Student: The target is a PH domain-containing protein from Euteleostomi. Where does this nanobody sit on it?

Target: LNNHTGVEGTLIKKSQQKRRTSPCNYKERLFVLDTQDLTYSEQRPGKKPSQKGCIELSRIKCVEIVCSEAPIPCSNKYPFQVVHDNCYLYIFAPDNDCRQRWVRKNKYV

Starting nanobody: QVQLVESGGGMVQPGGSLRLSCAASGFTFRRYFMSWVRRAPGKGPEWVSTISRFGSASYYADSVKGRFTISRDNAKNTLYLQMNSLKPEDTALYYCARDDNRSDDDVDFGYWGQGTQVTVSS

A model of the two together, with the target as the first chain:
Amino acid sequence: LNNHTGVEGTLIKKSQQKRRTSPCNYKERLFVLDTQDLTYSEQRPGKKPSQKGCIELSRIKCVEIVCSEAPIPCSNKYPFQVVHDNCYLYIFAPDNDCRQRWVRKNKYV
Amino acid sequence: QVQLVESGGGMVQPGGSLRLSCAASGFTFRRYFMSWVRRAPGKGPEWVSTISRFGSASYYADSVKGRFTISRDNAKNTLYLQMNSLKPEDTALYYCARDDNRSDDDVDFGYWGQGTQVTVSS
Repeated sequence: LNNHTGVEGTLIKKSQQKRRTSPCNYKERLFVLDTQDLTYSEQRPGKKPSQKGCIELSRIKCVEIVCSEAPIPCSNKYPFQVVHDNCYLYIFAPDNDCRQRWVRKNKYV
Repeated sequence: QVQLVESGGGMVQPGGSLRLSCAASGFTFRRYFMSWVRRAPGKGPEWVSTISRFGSASYYADSVKGRFTISRDNAKNTLYLQMNSLKPEDTALYYCARDDNRSDDDVDFGYWGQGTQVTVSS
């Protein structure tokens, strides 16, 4: 809700490592974008948040809105992806304005 | 070169309030989650609170939730802890810590300050 020079927010990340035939895991993460990297952390009740990933901005190829081919099994319905190295990070925003803000901010890479 | 200098501790009666400050230097403050950790006499370190890089998310140990408020001012490179409704069990040496996110251990921080003493007693 507050003005910041960077972007922080809780979004839902699709779990990597699942086969197409397995149920996908959707995990809530605190995402933080600044001038050098994009990080995401697990929020744990009564405990310090645990960082689960860090992607240097120099390794991000693009950030783009994507279409969902199937019903999205989480409350956040607005997907976008981060293409980094040879991997995809699938992220779900709670509304389109939030999604657009993340896509626009990441383009500063 | 990383320096973390805590201040604002003191002696207060139960139910009182204190505001701790931590002046940070020698690194780019806004790039790190910051934490408060405390060490009561004869005990190991206990994580108290963590704040995200830009202050949009704050996390608290159950023992302090609702009474303590962590905040930061990135323009001043300063971390704060507002402590309200203090209890004798809050008596401890309070440390400012830079969270390098290297471990899931709640107290495994790369850099700590010297601490500021908080004593809550009648």

Tutor: It is modelled against strands bearing target E8, L30, V32 and Q51, and loops bearing D34, K48 and P49. Both the structures and the effects on binding are computed rather than measured. Numbering runs sequentially along each chain, without an antibody scheme. Each step makes substitutions in the best nanobody so far, called the template.

Student: What does F33M+F54K do?

Tutor: In CDR1, F33 rests on target L30, V32 and P49. In CDR2, F54 covers target G6, E8 and V32, with a backbone hydrogen bond to E8. The pair is predicted to destabilize the complex. No reliable pose emerges, so lost aromatic packing is only a plausible cause.

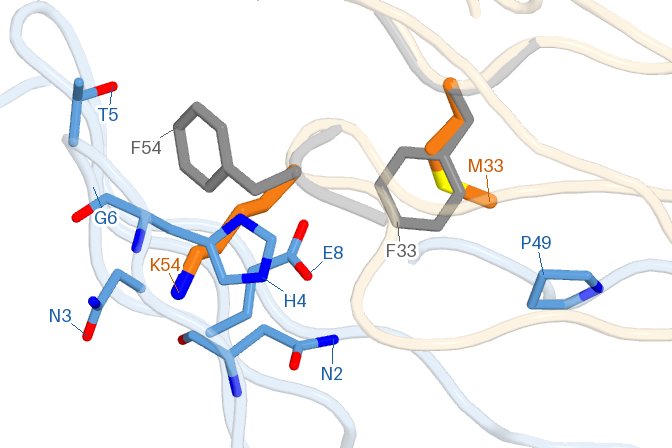
F33M+F54K is overlaid on the template's pose near target G6, E8 and P49, with old side chains gray, new ones orange and target residues blue. Only one of the repeated predictions is pictured each time, with dashes for its possible hydrogen bonds; only those that persist from model to model count as bonds in the text.

Student: And F54L alone, at that same contact with target G6, E8 and V32?

Tutor: It is predicted to destabilize the complex, and its placement is uncertain. Leucine is still hydrophobic, so the ring's size or flatness may matter.

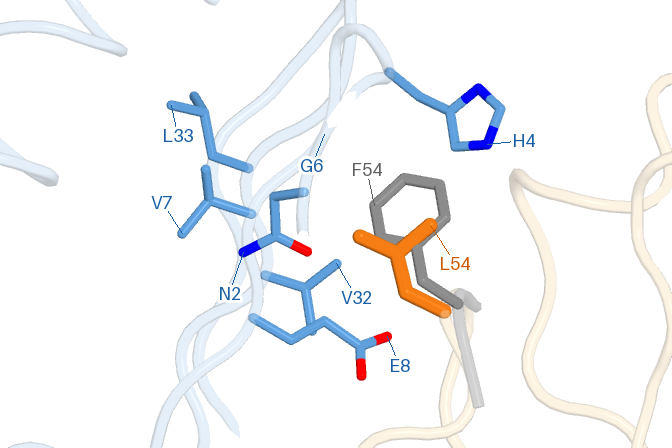
F54L is shown beside target G6, V7, E8 and V32.

Student: How about R53Y+D106Y?

Tutor: R53 in CDR2 touches target V32, makes a backbone hydrogen bond to E8, and forms salt bridges with D34 and D37. D106 in CDR3 pairs with target R44. The prediction is a less stable complex, with no dependable pose to explain why.

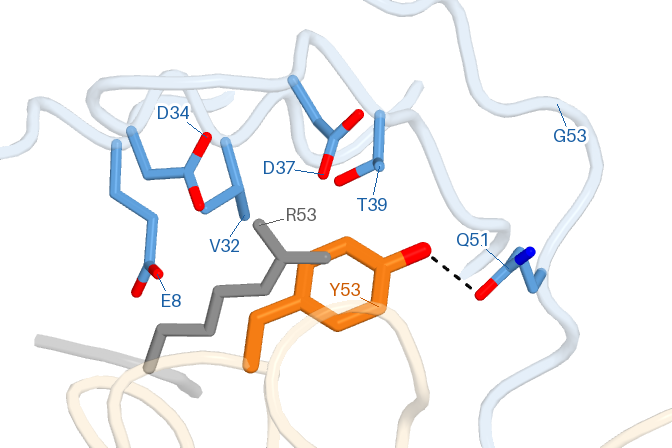
R53Y appears among target E8, V32, D34 and D37.

Student: What happens with S52R+Y59L in CDR2?

Tutor: S52 hydrogen-bonds to target E8, while Y59 bonds to target Q43 and lies against P49. This step is predicted to destabilize the complex. The new contacts are unresolved, though arginine may crowd the site and leucine lacks tyrosine's hydroxyl.

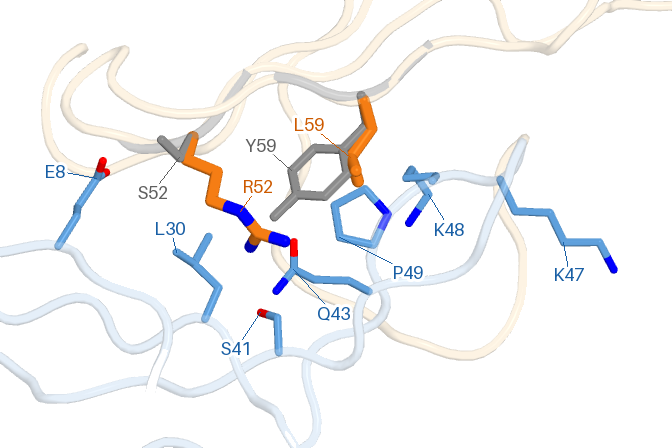
S52R+Y59L is overlaid on the template's pose near target E8, Q43 and P49.

Student: And R30L+S52E?

Tutor: R30 in CDR1 only grazes target T35, and S52 has its bond to target E8. Destabilization is predicted, without a trustworthy pose. Both replacements at 52 are much larger than serine, so space may be tight, but neither is tested alone.

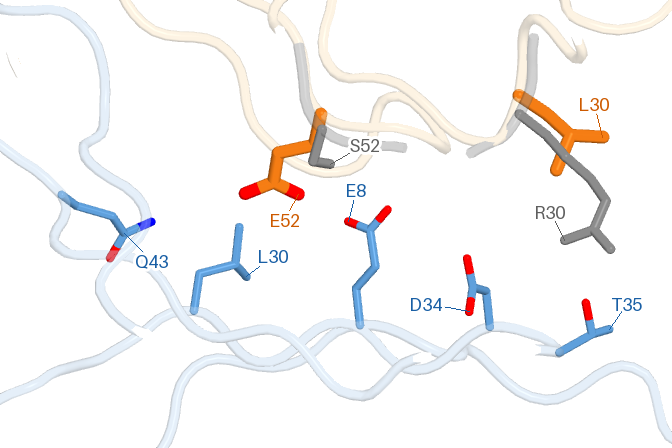
R30L+S52E is shown with target E8, L30 and T35.

Student: What about S56N+S103Y?

Tutor: S56 in CDR2 hydrogen-bonds to target E8 through backbone and side chain, while S103 in CDR3 brushes target K48. Together they are predicted to destabilize the complex when substituted this way. The geometry is uncertain, so disturbed bonding around E8 is only a guess.

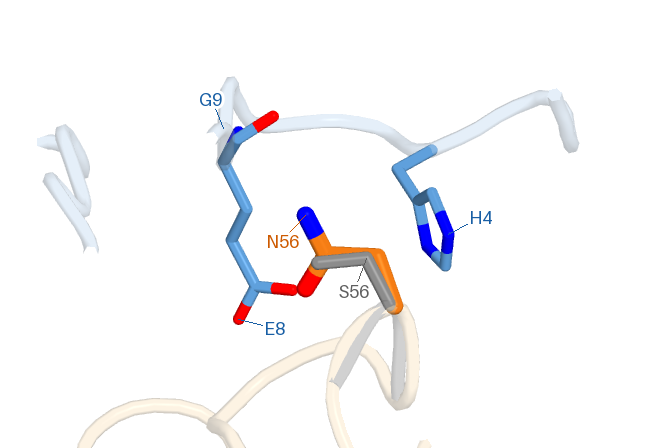
S56N is overlaid on the template's pose near target H4, E8 and G9.

Student: R30E+F54H changes the light contact with target T35 and the ring over target G6, E8 and V32. How does it fare?

Tutor: It is predicted to destabilize the complex and yields no settled pose. The smaller, more polar histidine is a reasonable suspect, given F54L.

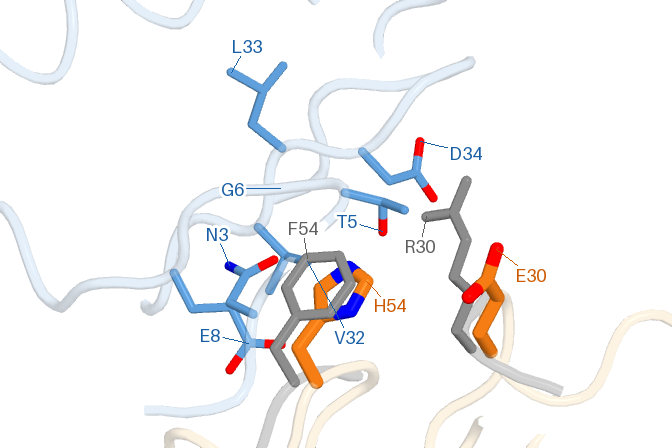
R30E+F54H appears near target T5, G6, E8 and V32.

Student: What does N101G do in CDR3?

Tutor: N101 lies against target Q51 and hydrogen-bonds to it. Predicted stability is essentially unchanged. Glycine hardly reaches Q51, suggesting that asparagine's contact contributes little overall. The starting design remains the template.

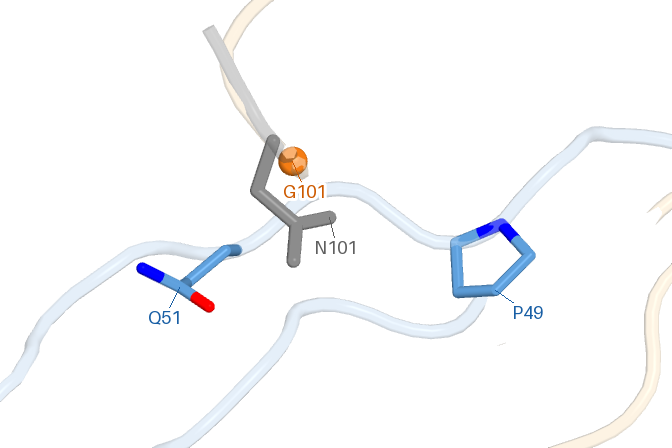
N101G is shown beside target P49 and Q51.

Student: And F33R+S56D?

Tutor: F33 covers target L30, V32 and P49, and S56 bonds to target E8. The complex is predicted to be destabilized. No pose is reliable, but a charge on a hydrophobic patch and an acid beside E8 could each be costly.

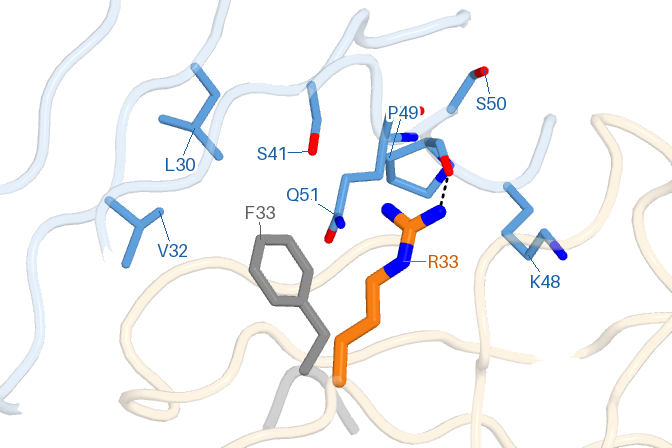
F33R appears with target L30, V32 and P49.

Student: What about R53P, where arginine touches target E8 and V32 and pairs with D34 and D37?

Tutor: It is predicted to stabilize the complex greatly, and becomes the template. Proline keeps only the V32 contact. Binder R102 gains packing and a backbone-to-backbone hydrogen bond with target Q51, while N101 loses its packing there. Proline may hold CDR2 in a favorable shape, which could outweigh salt bridges that compete with water.

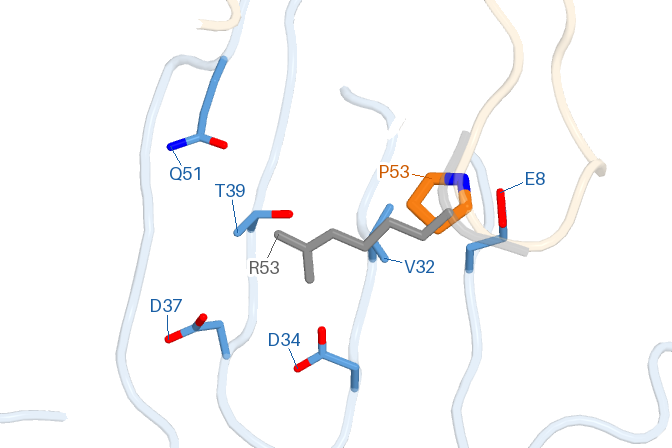
R53P is shown among target E8, V32, D34 and D37.

Student: What follows from R30E+N101L?

Tutor: In this template, R30 skims target T5 and N101 has no steady contact. The pair is predicted to stabilize the complex, and both are carried forward. E30 only grazes target N3 and T5. L101 lies along target P49, S50 and Q51, taking over the backbone bond to Q51 from binder R102. That packing plausibly helps, although neither substitution is isolated.

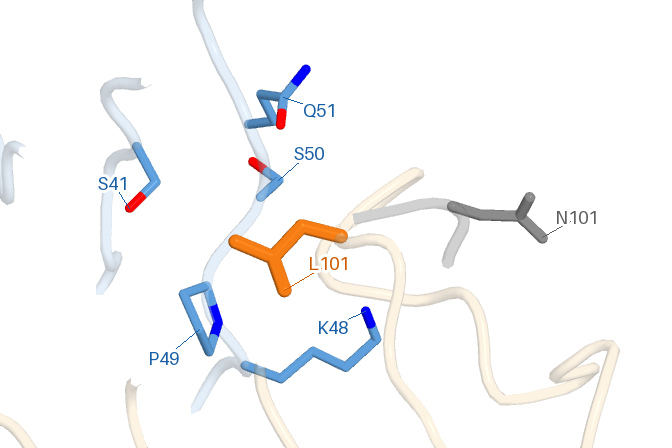
N101L is shown near target P49, S50 and Q51, with the old binder overlaid on the new pose.

Student: How about F54S+G55K?

Tutor: F54 now covers target G6, V7, E8 and V32, while its neighbor G55 scarcely meets E8. This step is predicted to destabilize the complex severely. S54 hydrogen-bonds to E8 but loses the ring's other contacts, and K55 adds little. Binder R31 also loses its salt bridges to target D34 and D37, gaining a bond to T35. The new polar bonds apparently cannot cover those losses.

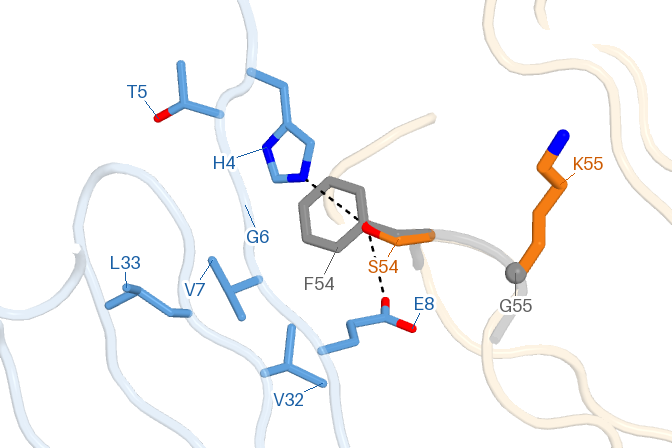
F54S+G55K appears beside target G6, V7, E8 and V32.

Student: And S56D+L101I?

Tutor: S56 bonds to target E8, and L101 contacts target P49, S50 and Q51. A large destabilization is predicted. I101 keeps leucine's contacts, whereas D56 trades the side-chain hydrogen bond for a negative charge beside E8. Binder F33 also loses target V32. Repulsion seems the likeliest cause, though isoleucine may contribute.

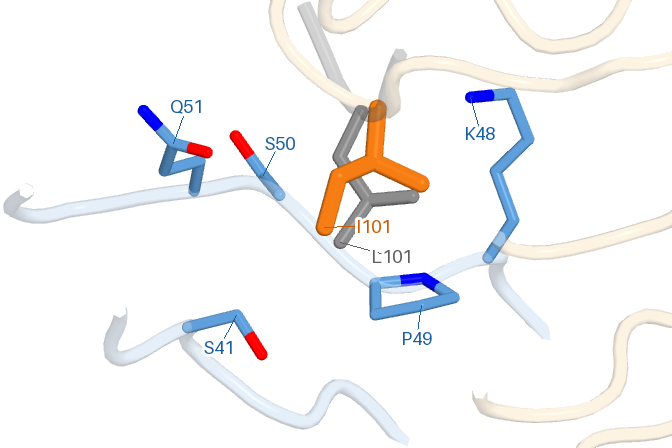
L101I is shown with target P49, S50 and Q51.

Student: What does T50I do, where the CDR2 threonine rests on target P49?

Tutor: It is predicted to destabilize the complex. Isoleucine touches target K48 as well as P49, and binder D106 engages target R44 and K48. However, L101 loses its packing on target P49 and S50 and its backbone bond to Q51. The extra bulk may displace CDR3.

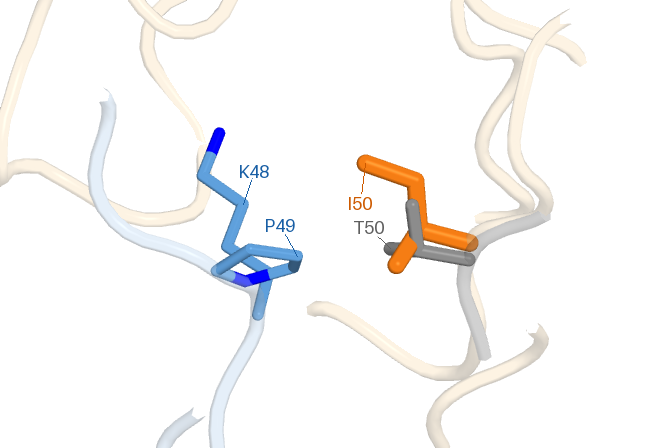
T50I appears beside target K48 and P49.

Student: What about D106P+D108A in CDR3?

Tutor: D106 now only brushes target K48, and D108 has no steady partner on the target. The pair is predicted to stabilize the complex and joins the template. Neither new residue makes a lasting contact, so contacts do not explain the gain. Loop stiffening or reduced negative charge might.

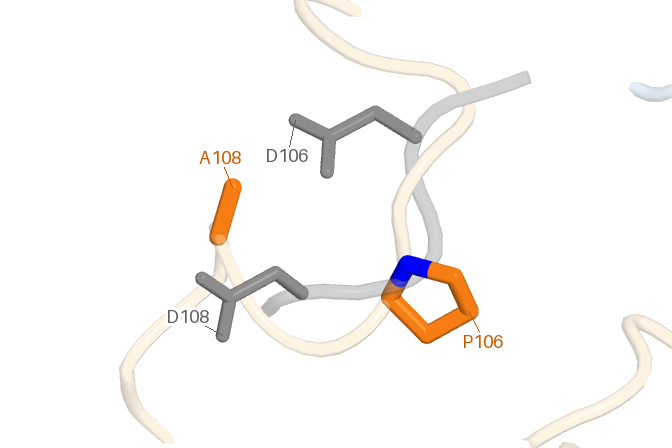
D106P+D108A is shown with the old binder overlaid on the new pose and no target residue close enough to draw.

Student: And P53D+D100N?

Tutor: P53 sits against target V32, while D100 in CDR3 grazes target Q51. This is predicted to destabilize the complex sharply, leaving no reliable pose. Aspartate would remove proline's constraint and add an acid to an acidic neighborhood, though D100N may share responsibility.

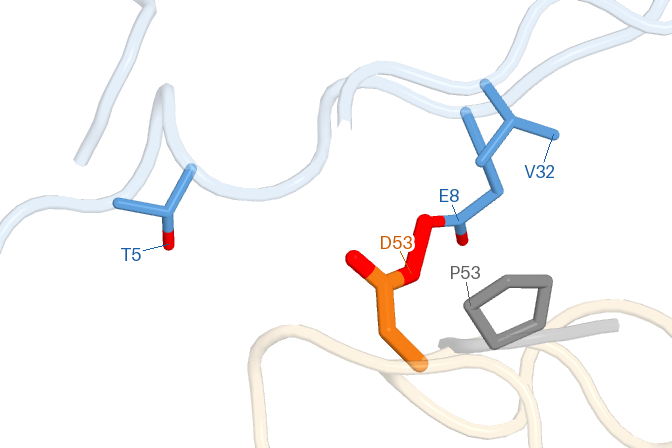
P53D appears near target T5, E8 and V32.

Student: Which design comes out best overall?

Tutor: The one carrying R30E+R53P+N101L+D106P+D108A. Its interface is confidently modelled, and its complex is predicted to be far more stable than the starting one.

Its sequence is: QVQLVESGGGMVQPGGSLRLSCAASGFTFERYFMSWVRRAPGKGPEWVSTISPFGSASYYADSVKGRFTISRDNAKNTLYLQMNSLKPEDTALYYCARDDLRSDDPVAFGYWGQGTQVTVSS

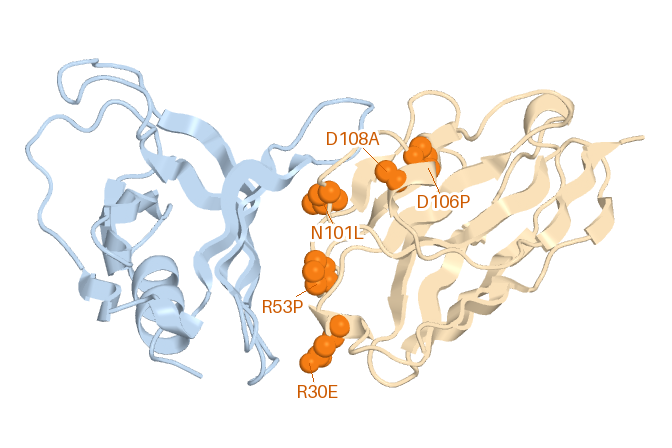
The whole complex shows the target in pale blue and the binder in pale orange, with side chains that differ from the start as orange spheres.

Student: So what does this target want from a binder?

Tutor: The predictions favor hydrophobic packing across the site: binder F33 over target L30, V32 and P49, aromatic F54 against target G6 to E8, and probably leucine at 101 along target P49 to Q51. Proline at binder position 53, against target V32, has the clearest support as a single substitution.

Target E8 appears to prefer small, neutral hydrogen-bond donors, supplied by binder S52 and S56. Around these, the model pairs binder R31 with target D34 and D37, binder D99 with target K48, and binder Y59 with target Q43, while the binder's W47 and F109 flank K48. Proline at 106 and alanine at 108 are favored together, despite making no steady contact.

The predictions argue against losing the phenylalanine at 54 or enlarging 50 to isoleucine. More tentatively, since the evidence comes from paired substitutions, they disfavor acids at 53 or 56, long charged side chains at 52, and replacing F33.